Mutations in a nanobody designed against a Chitinophagaceae HPt domain

The site on this HPt domain-containing protein from a Chitinophagaceae bacterium posed a problem of mixed chemistry: a nanobody (VHH) had to cover a largely helical surface where aromatic and aliphatic side chains lay beside charged and polar ones. All structures and binding effects described here were predicted, and none were measured.

Target sequence: MSYNFNPRIDRDFIISMYEEDYPYIAEVFSTTYNQLEPELQLLKQTYFKNDLEATRRLVHKLKPAYGFVGLKEIEALCQDFENRCQTATTTSDLSASFHALMPALEEGCDIIKQEIEKLTAYKP

Starting nanobody sequence: QVQLQESGGGLVQAGGSLRLSCAASGRTIDTYDMGWFRQAPGKEREFVAAISRNGDRTKYVDSVKGRFTISRDNSKNTVYLEMNSLKPEDTAVYYCGASWLHVIHAGKAEYYTYWGQGTQVTVSS

Structure prediction before any mutation:
Amino acid sequence: MSYNFNPRIDRDFIISMYEEDYPYIAEVFSTTYNQLEPELQLLKQTYFKNDLEATRRLVHKLKPAYGFVGLKEIEALCQDFENRCQTATTTSDLSASFHALMPALEEGCDIIKQEIEKLTAYKP
Amino acid sequence: QVQLQESGGGLVQAGGSLRLSCAASGRTIDTYDMGWFRQAPGKEREFVAAISRNGDRTKYVDSVKGRFTISRDNSKNTVYLEMNSLKPEDTAVYYCGASWLHVIHAGKAEYYTYWGQGTQVTVSS
Repeated sequence: MSYNFNPRIDRDFIISMYEEDYPYIAEVFSTTYNQLEPELQLLKQTYFKNDLEATRRLVHKLKPAYGFVGLKEIEALCQDFENRCQTATTTSDLSASFHALMPALEEGCDIIKQEIEKLTAYKP
Repeated sequence: QVQLQESGGGLVQAGGSLRLSCAASGRTIDTYDMGWFRQAPGKEREFVAAISRNGDRTKYVDSVKGRFTISRDNSKNTVYLEMNSLKPEDTAVYYCGASWLHVIHAGKAEYYTYWGQGTQVTVSS
């Protein structure tokens, strides 16, 4: 009986990366969640302090973290935001993109947290 | 910022052994997955081995399994590659890489953020 991931998570990618090493997958999700949580708070602070370059660097860092837990849609939103940073002169140029991105990043963290609970409970 | 410096390369005869070291500075590597890659002239950089940040998982390319051993000593901020039973096809520049992501199964250089300058390993027949 195979494990059922949240449908937002790319199961084929997870299995290709980590096989069926569910204890390791749980470790990956746990450590990723713990790394992301403070980074999201820092991202909010950085954006609202109008620090465009630091904002871009934080999103660049977050992008692959979401990808490695199979949240490919969120990874793509991070890439789109980074692309928009290249043509922005201030953070106000990014307001619509940031206010779309931030809830997606927070939802991604909630998905990861719920998946950790499922992975911890899983008995193969 | 993490700076990585490889050492221990050289010329060795087939069947011989070498031990590569990757000394890190700037930050401790205890929160980084570490890997070794190699690149022969005219070829793409090839995954060789990776080790998880706490050392409990390792991965090797099939061609080196049983011959190469990756290890780390976080107290010395150093990663090692023990290479035994060396073959001429192991000749390459060997690079140490560091990633804050969980990359040991990925086997792709694009997932590593920091790189050393490389150390040459030449295996003669």

Residues are numbered sequentially along each chain, without an antibody numbering scheme. In the starting model, the binder's CDR3 made most of the contacts. Trp100 lay against target Gln35 and Lys61, His102 against Val28 and Thr31, and His105 against Met17 and Tyr18, while binder Leu101, Val103, Ala106 and Tyr111 gathered around target Phe68. In CDR2, Arg57 met target Asp21 and Tyr24, and Asp56 sat near the like charge of target Glu27. Each candidate was made from the working design, the best so far, and compared with it.

1. R57L in CDR2 with Y111W in CDR3 underperformed greatly in silico. Binder Arg57 had formed a salt bridge with target Asp21 and rested on Tyr24, while binder Tyr111 had contacted Phe68. The candidate could not be placed reliably on the target. Leucine cannot pair with a carboxylate and tryptophan needs extra room, so either mutation could have been responsible. Neither was kept.

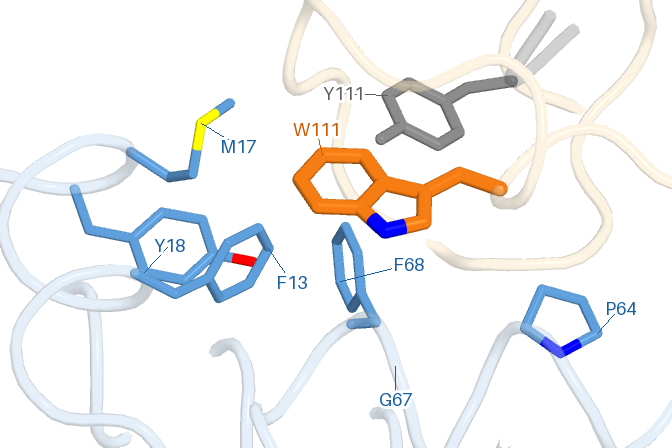
Y111W near target Met17, Tyr18, Pro64 and Phe68, with the old side chain in gray, the new one in orange and target residues in blue. Here and below, any dashes link polar atoms that lie close in one sampled model; only those that persist from model to model count as bonds in the text.

2. R57K alone scored above the starting sequence and became the working design. Like arginine, binder Lys57 formed a salt bridge with target Asp21 and lay against Tyr24. Both residues carry a positive charge on a long aliphatic stem, which suits an acid beside an aromatic ring. The unchanged contacts did not explain the advantage of lysine.

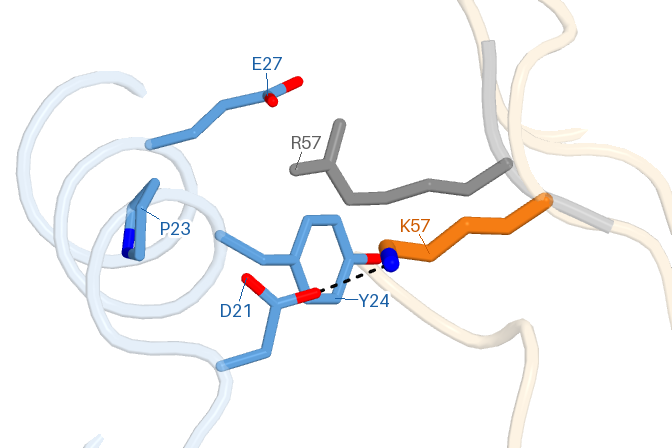
R57K with target Asp21, Pro23, Tyr24 and Glu27.

3. The CDR3 pair L101G and H102R was computed to be highly unfavorable and was dropped. Binder Leu101 had covered target Pro64, Ala65 and Phe68. His102 had lain on target Tyr24, Val28 and Thr31, with a hydrogen bond to the threonine. No dependable pose emerged afterward. Glycine removed a hydrophobic side chain and arginine brought charge to a mostly uncharged patch, but their effects could not be separated.

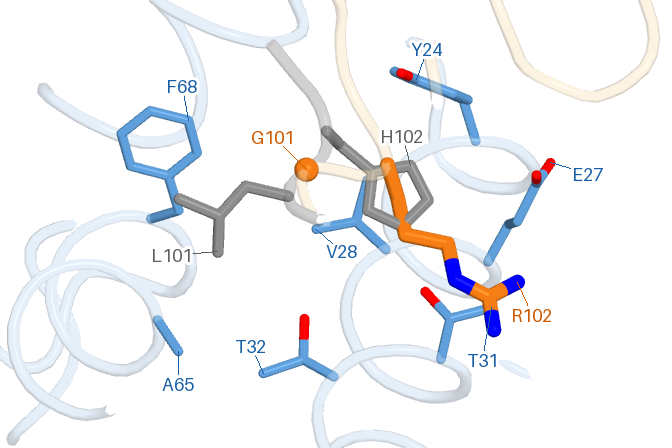
L101G and H102R, overlaid on the earlier pose, with target Tyr24, Val28, Thr31, Ala65 and Phe68.

4. With R53D in CDR2 and Y111T, the candidate was far inferior by the score. Binder Arg53 had only grazed target Gln35, whereas Tyr111 had rested on Phe68, and the mutant's position was uncertain. Reversing a charge near an acidic part of the site may have hurt, as may losing the aromatic ring. The working design stayed unchanged.

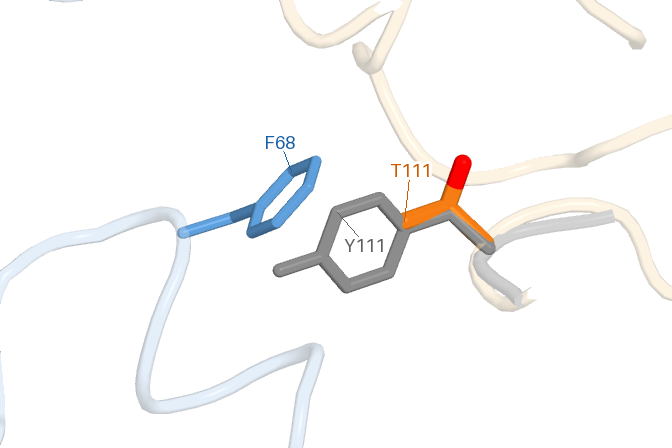
Y111T, overlaid on the earlier pose, with target Phe68.

5. V103L, in CDR3, was predicted to weaken binding severely and was discarded. Binder Val103 had sat against target Phe68, but the leucine variant had no trustworthy docked arrangement. Because both residues are hydrophobic, the result suggested a requirement for shape: the shorter, beta-branched valine may have fitted the space or supported the loop better.

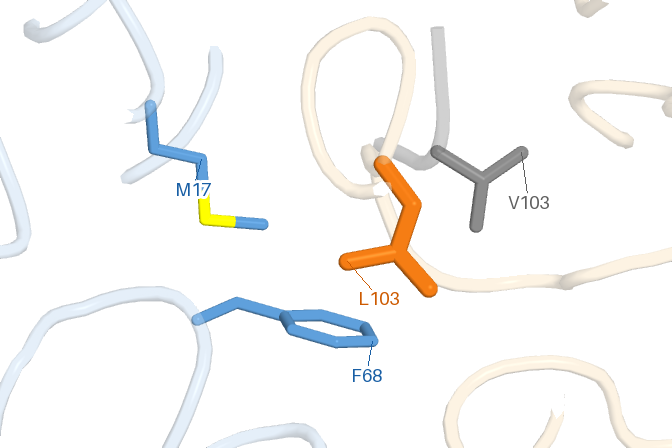
V103L with target Met17 and Phe68.

6. L101K scored far below the working design and was not retained. Binder Leu101 had contacted target Pro64, Ala65 and Phe68, and with lysine the complex could no longer be modelled confidently. This single mutation showed the position to be sensitive, probably because a charged amine was a poor substitute on a nonpolar patch close to target Lys61.

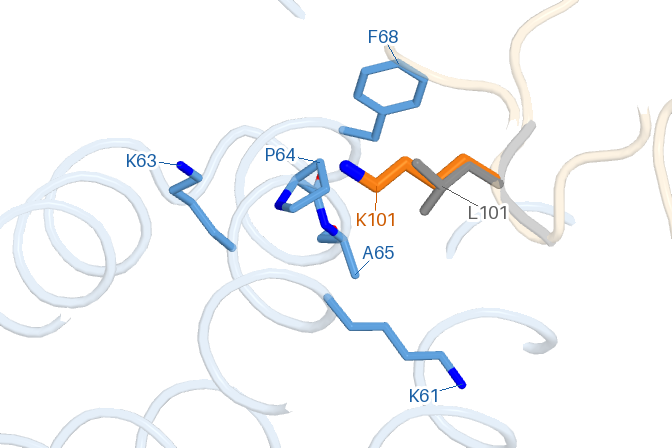
L101K, overlaid on the earlier pose, with target Lys61, Pro64, Ala65 and Phe68.

7. Together, N54H in CDR2 and I104Y in CDR3 underperformed in silico. Binder Asn54 had scarcely reached target Glu27, whereas His54 lay against it and formed a hydrogen bond. Binder Tyr104 likewise settled on target Tyr24, which Ile104 had only brushed. These added contacts did not account for the decline, and both mutations were set aside.

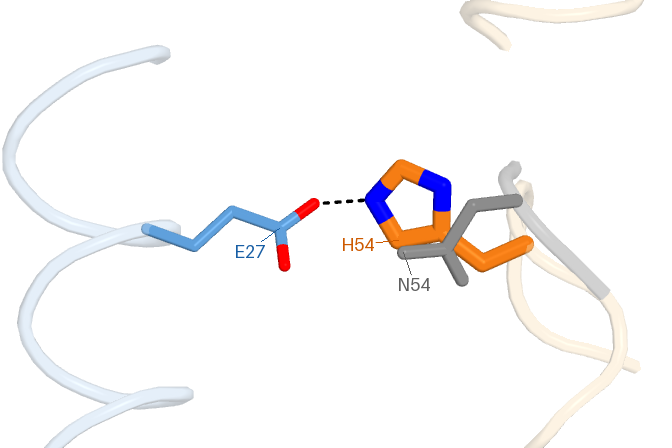
N54H with target Glu27.

8. D33W in CDR1 with K57Q proved strongly unfavorable in the computation. Binder Asp33 had made marginal contact with target Tyr24, and Lys57 had engaged Asp21 and Tyr24. The candidate lacked a reliable pose and was dropped. Neutral glutamine could not preserve the salt bridge, although crowding by tryptophan was also a possible cause.

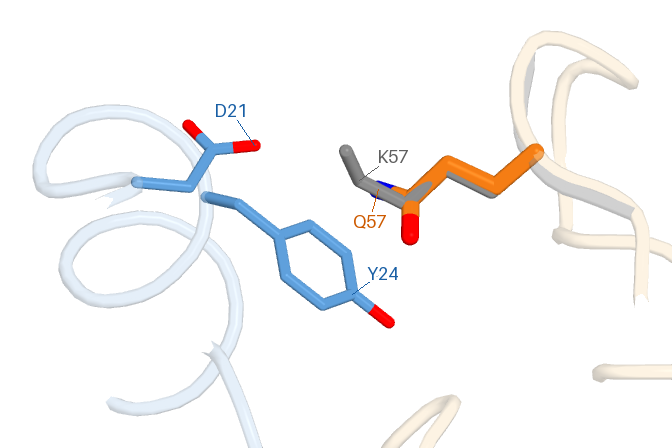
K57Q, overlaid on the earlier pose, with target Asp21 and Tyr24.

9. N54R with the CDR3 mutation H105N was predicted to strengthen binding, and both were carried forward. Binder Arg54 turned a glancing contact with target Glu27 into close packing and a salt bridge. Binder Asn105 kept the contact that histidine had made with target Met17 and added a hydrogen bond to its backbone. A cation facing an acid and an amide facing the main chain were both plausible gains, but neither was tested alone.

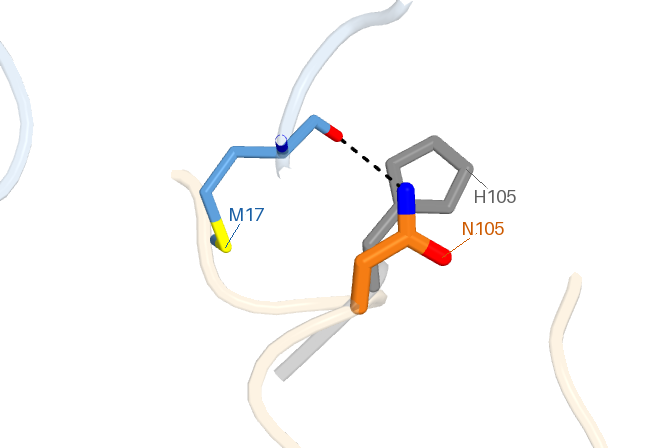
H105N with target Met17.

10. The candidate bearing K57N and, in CDR3, A106I fell far below the working design in score and was discarded. Binder Lys57 had paired with target Asp21 and leaned on Tyr24, while Ala106 had touched Phe68. No convincing placement remained. Asparagine lacked both the reach and the charge of lysine, and isoleucine may have been too bulky beside the phenylalanine ring.

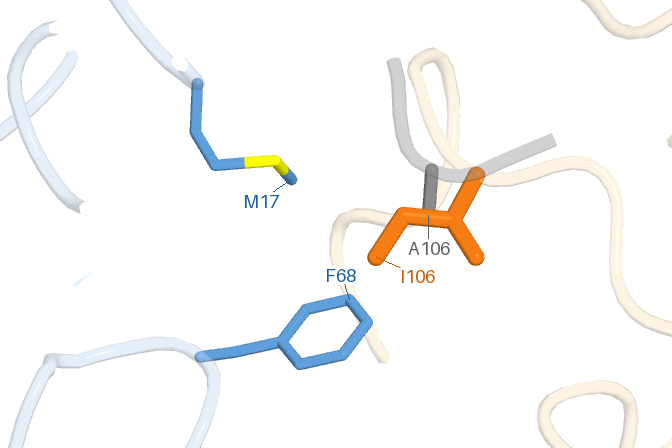
A106I with target Met17 and Phe68.

11. L101Y with N105D was markedly inferior by the score, and neither was adopted. Binder Leu101 had covered target Pro64, Ala65 and Phe68, and Asn105 had bonded to the Met17 backbone. The mutant's pose was unresolved. Tyrosine may have overfilled the leucine's space, while aspartate lacked the side-chain hydrogen-bond donor of asparagine and added charge beside a methionine.

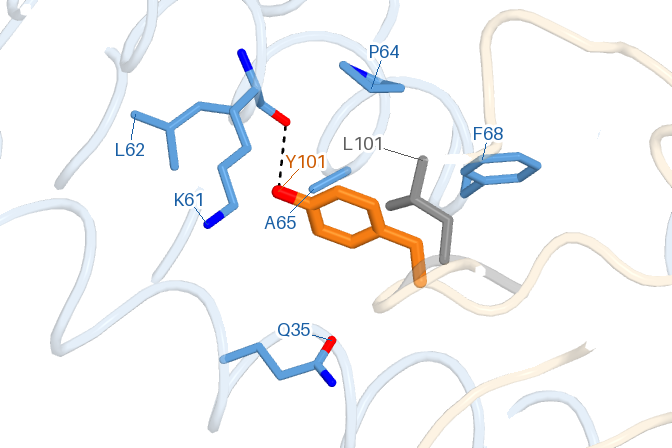
L101Y with target Gln35, Lys61, Pro64, Ala65 and Phe68.

12. The CDR3 mutations A106S and Y111D outperformed the working design in silico and were incorporated. Binder Ala106 had packed against target Phe68, whereas Ser106 only skimmed Phe68 and Met17. Binder Asp111 still contacted Phe68 but lost the tyrosine's contact with Pro64. The reduced packing did not explain the gain, though the result indicated that an aromatic ring at 111 was dispensable in this background.

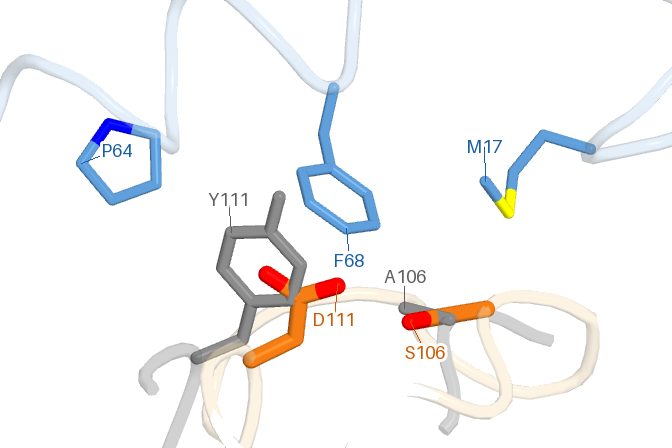
A106S and Y111D with target Met17, Pro64 and Phe68.

13. K57R combined with H102P was predicted to weaken binding greatly and was not kept. Binder Arg57 preserved the interactions with target Asp21 and Tyr24. Binder Pro102 retained the histidine's contact with Val28 but exchanged Tyr24 and Thr31 for Phe68. Elsewhere, binder Ile104 came to rest on target Tyr24, and binder Asp56 approached the like charge of Glu27. Proline may have reshaped the loop, but the return to arginine, already less favored in candidate 2, could also have contributed.

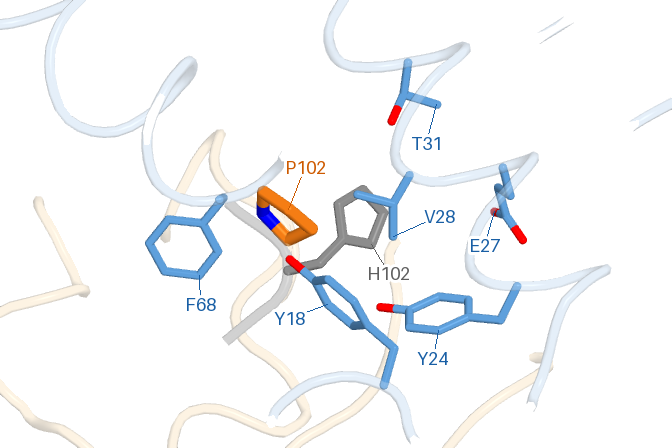
H102P with target Tyr24, Glu27, Val28, Thr31 and Phe68.

14. H102F with I104V was computed to be favorable, giving a new working design. Binder Phe102 kept the histidine's contacts with target Tyr24, Val28 and Thr31 and extended to Glu27. Binder Val104 made no persistent contact, giving up the isoleucine's faint one with Tyr24. A larger, less polar ring plausibly suited this helical face, although the paired mutations left the credit undivided.

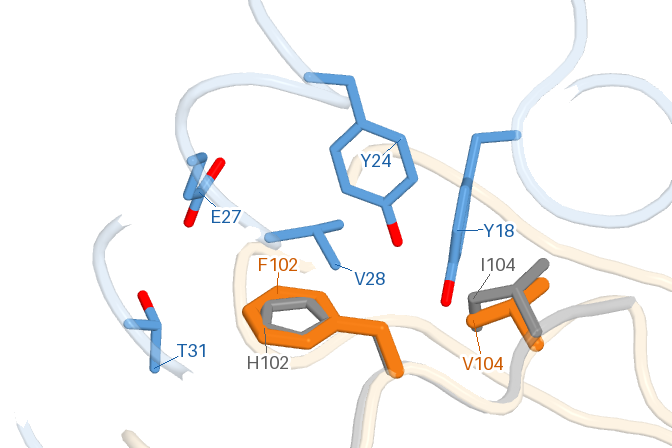
H102F and I104V with target Tyr18, Tyr24, Glu27, Val28 and Thr31.

15. K57L alone scored far below the working design and was dropped. Binder Leu57 still lay against target Tyr24, as lysine had, but the salt bridge with Asp21 was gone. This pointed to the charge as the essential feature, consistent with the poor results of every candidate that carried a neutral residue at 57.

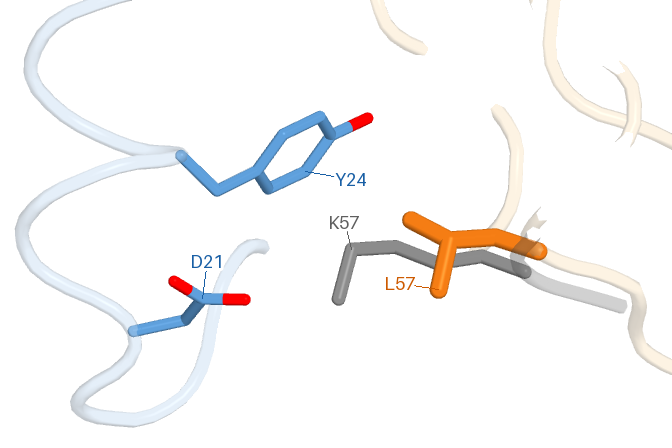
K57L with target Asp21 and Tyr24.

Candidate 14 was the best design overall. It carried N54R, R57K, H102F, I104V, H105N, A106S and Y111D, scored far above the starting nanobody and had a confidently predicted interface.

Final nanobody sequence: QVQLQESGGGLVQAGGSLRLSCAASGRTIDTYDMGWFRQAPGKEREFVAAISRRGDKTKYVDSVKGRFTISRDNSKNTVYLEMNSLKPEDTAVYYCGASWLFVVNSGKAEDYTYWGQGTQVTVSS

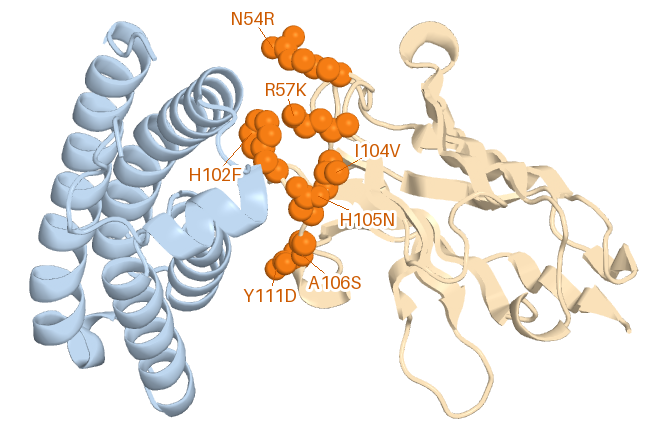
The final complex, with the target in pale blue, the binder in pale orange and side chains that differ from the start as orange spheres.

For this target, the predictions favored a hydrophobic CDR3 core flanked by positive charges from CDR2. The clearest preferences were for binder Lys57 against target Asp21 and Tyr24, Leu101 on Pro64, Ala65 and Phe68, and compact Val103 beside Phe68. Paired mutations supported binder Arg54 opposite target Glu27, Phe102 across Tyr24, Glu27, Val28 and Thr31, and Asn105 at the Met17 backbone. Binder Trp100 lay on target Gln35, Lys61 and Ala65 but was never varied. Small polar residues were accommodated at binder positions 106 and 111, and position 104 needed no steady contact. The predictions argued against removing the charge at 57, introducing one at 101 or lengthening the side chain at 103, and less directly against glycine or tyrosine at 101 and proline or arginine at 102.